Q: How can a nanobody grip a surface where oily and aromatic side chains lie among charged ones? The target is the endoribonuclease YbeY from an unclassified Elusimicrobiota bacterium.

Target sequence: MGEGAPLRVKFSVNVVFKADPGPAPKRKSALLARAVRKALPRARGEVNLVFVGGPEIIRLNKSFLGKSHRTDVIAFNYQACPDPASDKPHSGFLRPCGPHAASTGGRSKGWSSPFGDIFVCLPQARRQARELGHPLDRELLLLALHGALHLAGMDDDTAARRAAMHRKAEKLADGL

Starting nanobody: EVQLVESGGGLVQAGGSLRLSCVASGITLSDNFLAWYRQPPGNERDWVATILDGFTREADSVKGRFTVSRDNAKNTLYLQMNSLEPEDTATYYCWDLDNRIWGQGTLVTVSS

A model of the two together, with the target as the first chain:
Amino acid sequence: MGEGAPLRVKFSVNVVFKADPGPAPKRKSALLARAVRKALPRARGEVNLVFVGGPEIIRLNKSFLGKSHRTDVIAFNYQACPDPASDKPHSGFLRPCGPHAASTGGRSKGWSSPFGDIFVCLPQARRQARELGHPLDRELLLLALHGALHLAGMDDDTAARRAAMHRKAEKLADGL
Amino acid sequence: EVQLVESGGGLVQAGGSLRLSCVASGITLSDNFLAWYRQPPGNERDWVATILDGFTREADSVKGRFTVSRDNAKNTLYLQMNSLEPEDTATYYCWDLDNRIWGQGTLVTVSS
């Protein structure tokens, strides 16, 4: 993060607010980015952590919700490739698309820089923060970590796996 | 019947430009999570670009050269491809995440 601008082999996380969460969450952009990096210690390239609101993300949540309890955060791994022959849900069954630079000597044009993106539904996060009785800042941090853990390859398609992911997200959040 | 149909591919010299179109029928593309992928000959399918609402994202290999856009009135997703290189040779596919449907693909060949 503070090690200089063009670190091509380093992992970077950009926090993008497409909806205004108020001043307190904005002031914590660096913490949010650090949380995502901590959950993805071996990732390379770039992740956007995007906070969206309004009807647009509700439609996105609807399209992703067919397979999990997540109505609030969606992670898309650009290193993974949807199987055209598969009818399985997109984010839970992706595998890496081909090689990305390591075997191509010099700078490969095929190397995908964006590792993934995490989309957080801000209105849903507000609702959940109120229901759970903790600050919005805490909820946004936990949702960002859930998204990052999905990018790291964790699934939450069973109750046991959801609980494990939640425990890991809370432990990472507490250690910040 | 629900379909995505890509068009606009063809043979082009290096440095040239093409615009790919992906027209939907039987579904509406507005506000959907849409993406372009490409499959180079003999290789796996790679992500190229994504558009969701006003948010767009491009792979580094095409950033600054390719632009994804959407025309809701025409129910069409576009990929504007400039400064084409031989490494851009691939079959290009559009993907609608909301409806979980691929198009059939359109071949782009970039000659040196």

A: It has to cover greasy groups while finding partners for any polar groups it buries. All structures and binding changes here are computed predictions, with no laboratory measurement behind them. Numbering runs sequentially along each chain, without an antibody scheme. The starting nanobody has no reliable placement on the target.

Q: Each trial alters the parent sequence, the best design so far. What does F55P do in the binder's CDR2 loop?

A: The modelled interaction gets weaker. Neither version docks convincingly, so contacts cannot say why, though proline both removes an aromatic ring and constrains the backbone.

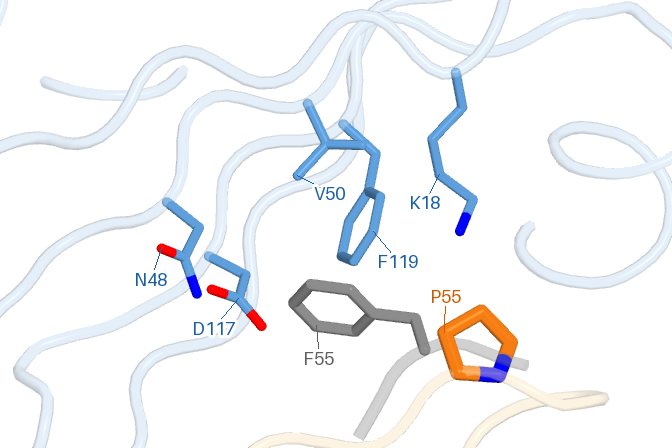
F55P near target N48, D117 and F119, with the old side chain gray, the new one orange and target residues blue. In every panel, a dashed line is a polar contact in that particular model; the text counts only contacts that most of the models share.

Q: And N32T, in CDR1?

A: Predicted binding is about the same. Trading one small polar side chain for another leaves the placement unresolved, and N32 stays.

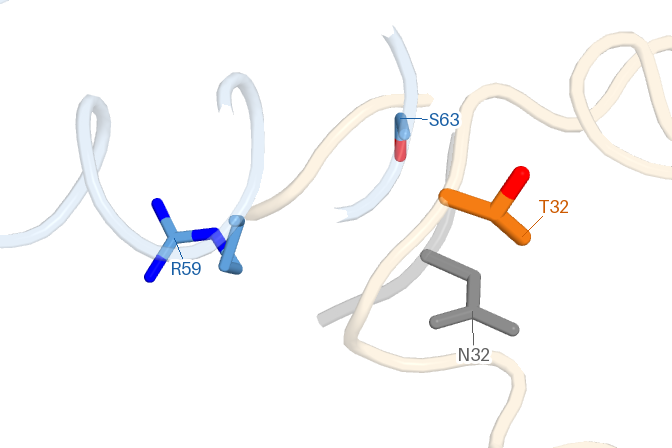
N32T near target R59 and S63.

Q: What about W95T, in CDR3?

A: It is predicted to diminish binding. Threonine offers far less surface than tryptophan, but there is no trustworthy pose to confirm that explanation.

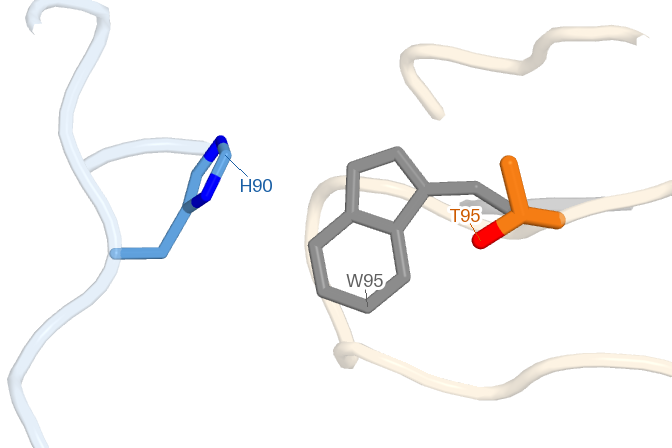
W95T near target H90.

Q: How does R100I fare, also in CDR3?

A: The modelled interaction weakens. A long, positive side chain becomes a branched, oily one, and the docking remains uncertain.

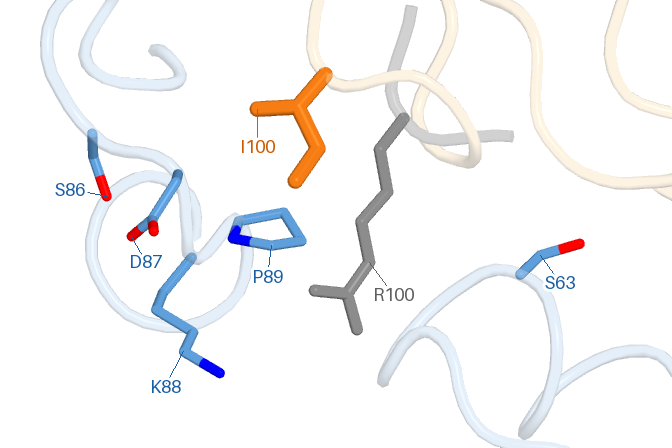
R100I near target D87, K88 and P89.

Q: And R100G?

A: This too is predicted to diminish binding, still without a dependable pose. Both replacements suggest that arginine's charge or reach is useful.

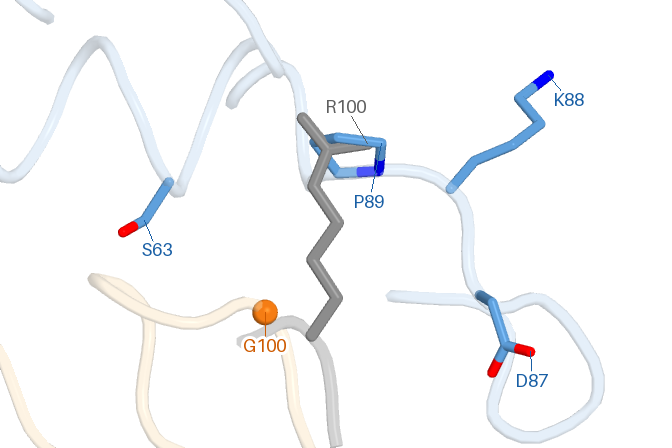
R100G near target D87, K88 and P89.

Q: What happens with D98S in CDR3?

A: The modelled interaction gets stronger, and this becomes the parent sequence. A credible pose appears, with binder S98 just grazing target S63. So light a contact suggests that removing the negative charge matters more than anything serine adds.

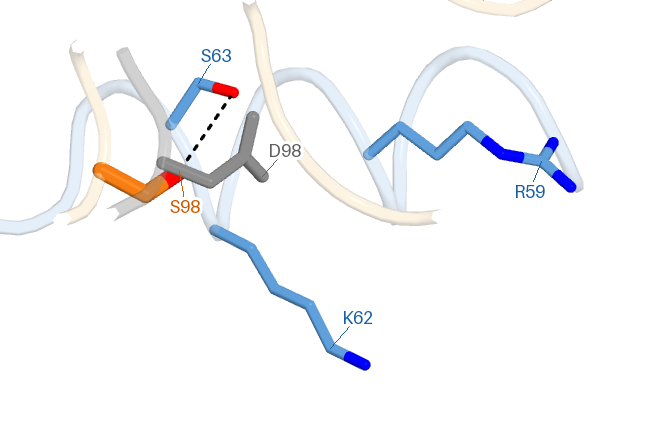
D98S near target R59, K62 and S63.

Q: What does F55Y do?

A: It is predicted to boost binding and is kept. Binder F55 rests against target F119. Tyrosine preserves that contact, also lies against V50 and D117, and hydrogen-bonds to N48 and D117. A ring tipped with a hydroxyl seems to suit these partly oily, partly polar strands. Elsewhere, binder R57 gains contact with target N48, while binder L97 leaves target H90.

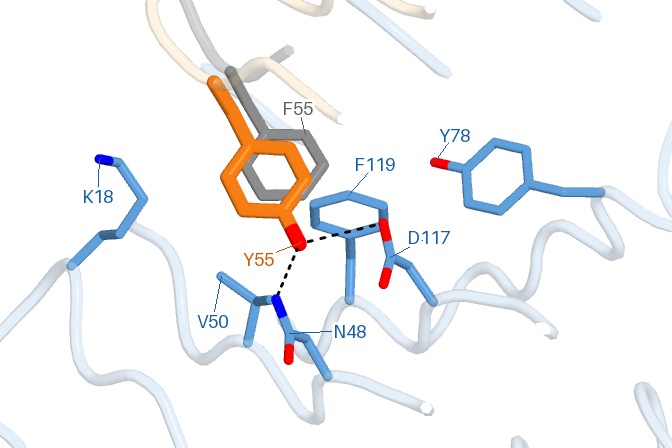
F55Y near target N48, V50, D117 and F119.

Q: What about D31E/L52K/Y55F/L97A, spanning all three CDRs?

A: The modelled interaction gets far weaker, and the pose becomes unreliable. In the parent, binder D31 forms a salt bridge with target R59, L52 touches L60 and F119, and L97 touches F64 and F76. The variant puts a charge at an oily contact, shortens L97 and removes the hydroxyl of Y55. No single change can take the blame.

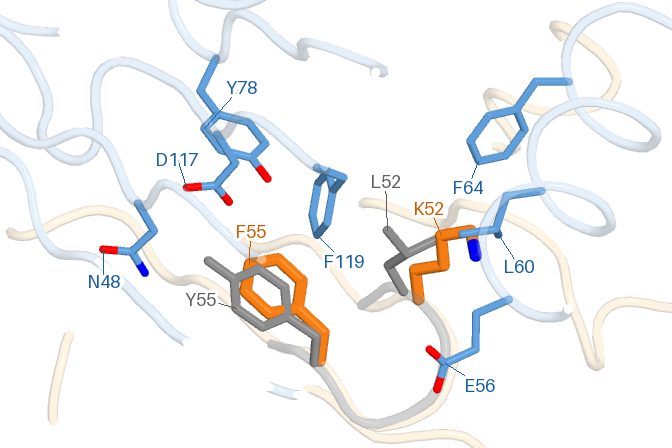
Y55F and L52K laid onto the earlier design's pose, near target N48, L60, D117 and F119.

Q: And Y55N alone?

A: Predicted binding drops sharply, and no dependable pose remains. Asparagine can form hydrogen bonds, but probably cannot both cover target V50 and F119 and reach N48 and D117 as tyrosine does.

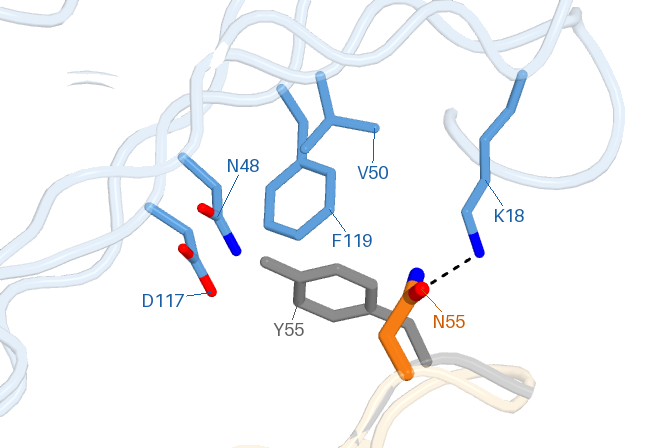
Y55N near target N48, V50, D117 and F119.

Q: How does E58Y in CDR2 turn out?

A: The modelled interaction is essentially unchanged, so the parent stands. Either side chain only brushes target P114, which suggests a position at the edge of the interface.

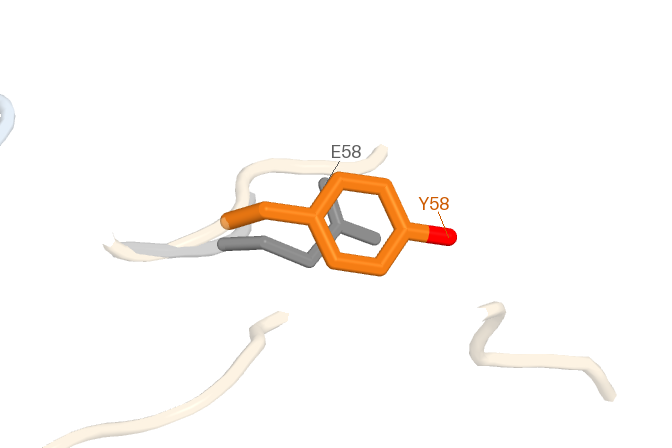
E58Y, with no target residue close enough to draw.

Q: What about its neighbour, with R57N?

A: That is predicted to diminish binding. Binder R57 forms salt bridges with target E46 and D117 and lies along N48 and P114. Asparagine manages only a hydrogen bond to D117. Binder T50 gains a hydrogen bond to target Y78 and Y55 touches K18, but binder D60 now sits near the like-charged E46. This acidic patch appears to want a positive partner.

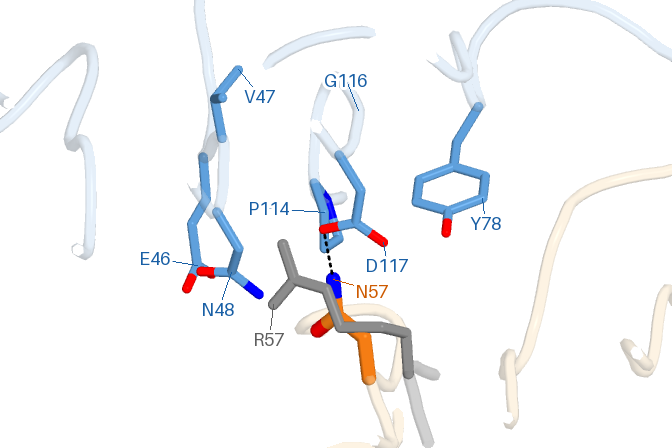
R57N near target E46, N48, P114 and D117.

Q: What comes of D31G/F33L/E58Y/S98L?

A: The modelled interaction strengthens, and all four changes are carried forward. In CDR1, binder G31 gives up the salt bridge to target R59, while L33 touches F119 as well as F76, which F33 already reached. Binder L98 lies against target L60 and S63, where serine met S63 and F64. Y58 still only skims P114, and binder D53 gains contact with target E56. Better hydrophobic fit is a plausible reason, but this trial cannot divide the credit.

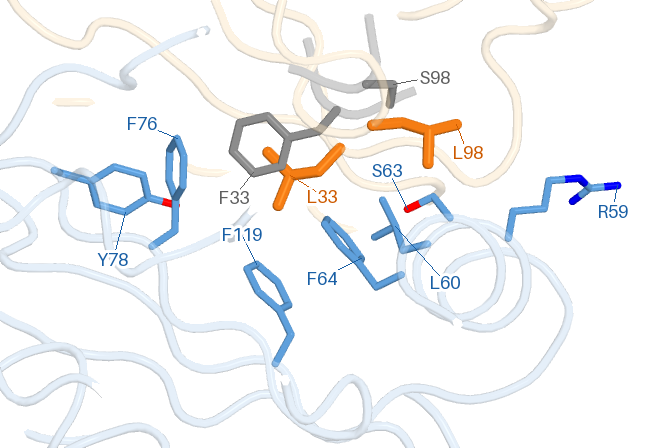
F33L and S98L near target L60, S63, F64, F76 and F119.

Q: What does G54L do in CDR2?

A: It weakens the modelled interaction. Glycine lightly touches target K18, whereas leucine finds no consistent partner, and binder D60 loses contact with target S112. The loop may need glycine's backbone freedom, although the contacts do not establish that.

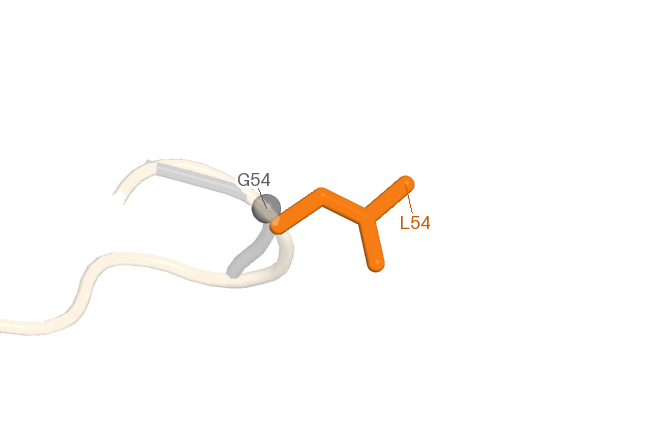
G54L, with no target residue close enough to draw.

Q: And W95E?

A: The change is predicted to diminish binding. Binder W95 lies against P82 and P84 in a target loop, while glutamate hardly reaches P82. New contacts from binder Y55 to target V16, and from R57 to the backbone of E46, do not compensate. Together with W95T, this suggests that the prolines favor a broad aromatic face.

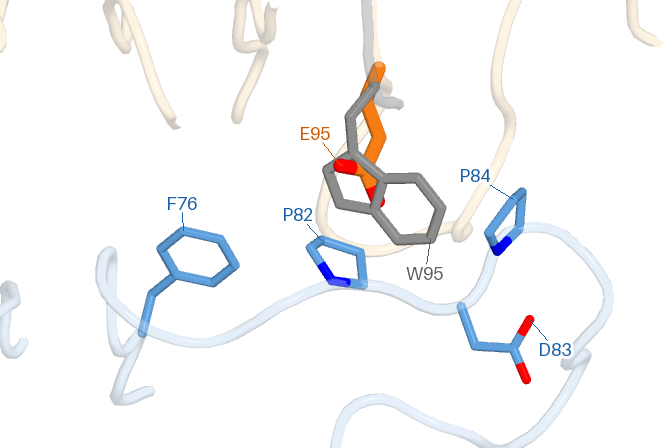
W95E near target F76, P82, D83 and P84.

Q: What about L97K in CDR3?

A: Predicted binding gets a boost, and K97 joins the parent sequence. Binder L97 by now only grazes target L60 and I74. Lysine settles against F76, as does binder framework residue Y37, while binder D60 loses its contact with target S112. No salt bridge appears, so lysine's long hydrocarbon stem may be what helps.

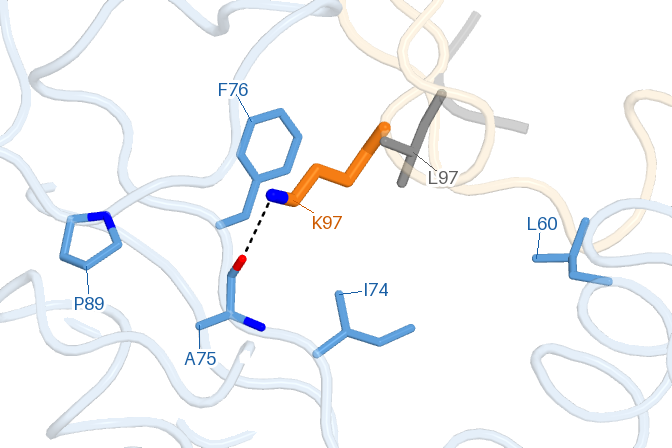
L97K near target L60, I74 and F76.

Q: What happens with L33F, restoring the original residue?

A: The modelled interaction becomes much weaker. Binder L33 touches target F76 and F119; phenylalanine keeps F119 but trades F76 for L60 and I74. The pose shifts, binder R57 meets target Y78, and binder S30 loses its backbone hydrogen bond to target R59. In this background, the larger ring seems to fit poorly.

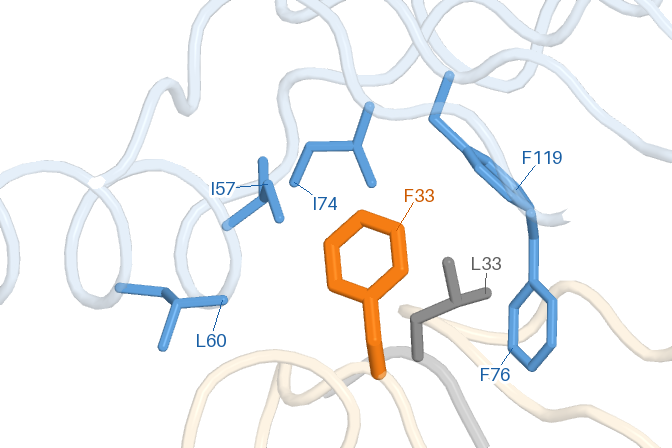
L33F near target L60, I74, F76 and F119.

Q: And L33F/Y55L/R57N/K97L?

A: The combination is predicted to diminish binding greatly, leaving no credible pose. It removes the side chains that hydrogen-bond to target N48 and D117 and pair with E46, and it alters contacts with F76. L33F alone is already very costly, so the others' shares are unclear.

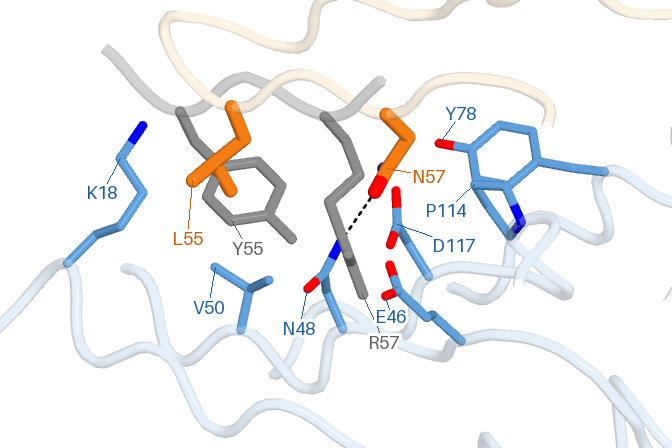
R57N and Y55L near target E46, N48, V50 and D117.

Q: How does R57T fare?

A: The modelled interaction gets weaker, and the nanobody takes a different pose. Arginine's salt bridges to target E46 and D117 and its hydrogen bond to N48 vanish, and threonine touches N14 instead. As with asparagine, a short neutral side chain seems unable to serve the acidic patch.

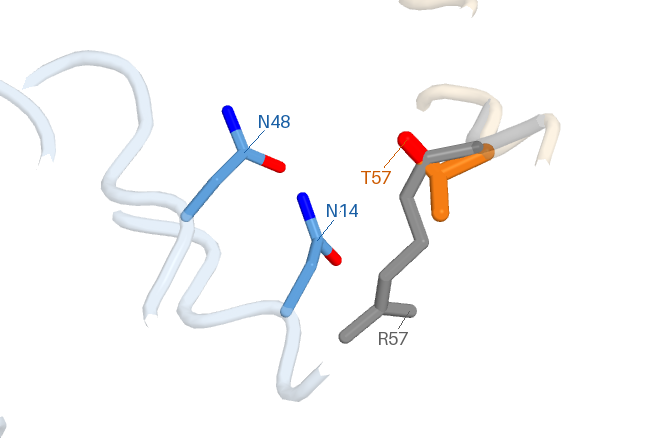
R57T near target N14 and N48, with the old binder laid onto the new pose.

Q: Which design is best overall?

A: The one from the L97K trial, carrying D31G/F33L/F55Y/E58Y/L97K/D98L relative to the start. Its modelled interaction is far stronger, and its interface is predicted with confidence.

Final nanobody: EVQLVESGGGLVQAGGSLRLSCVASGITLSGNLLAWYRQPPGNERDWVATILDGYTRYADSVKGRFTVSRDNAKNTLYLQMNSLEPEDTATYYCWDKLNRIWGQGTLVTVSS

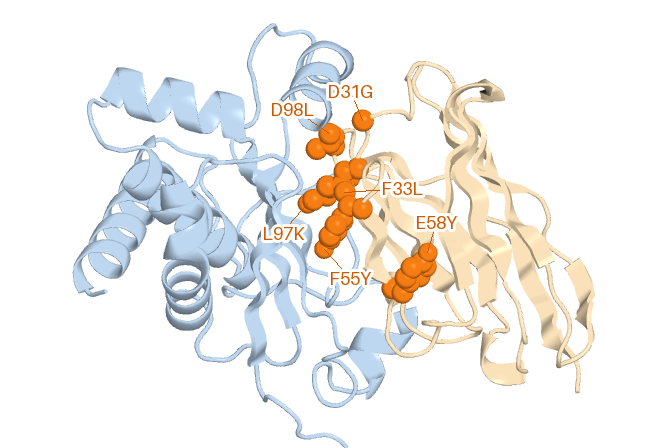
The final complex, with the target pale blue, the binder pale orange and side chains that differ from the start as orange spheres.

Q: What does this target want from a binder?

A: The predictions favor close hydrophobic cover with polar partners alongside. Target F76 and F119 form the centre: binder L33 touches both, L52 meets F119, and A35, Y37, T50 and K97 gather around F76. Binder L98 covers target L60, F64 and I74, although its benefit is never isolated.

Beside that centre, the predictions favor tyrosine at binder position 55 for both its ring and its hydroxyl, and arginine at 57 for target E46 and D117. They also favor tryptophan at 95 against target P82 and P84, and arginine at 100, which forms a salt bridge with target D87 in the final model.

The changes to avoid, by these predictions, are phenylalanine at binder position 33 in the final background, leucine in place of G54, loss of the aromatic ring at 55 or 95, neutral replacements at 57 or 100, and probably an acid at 98.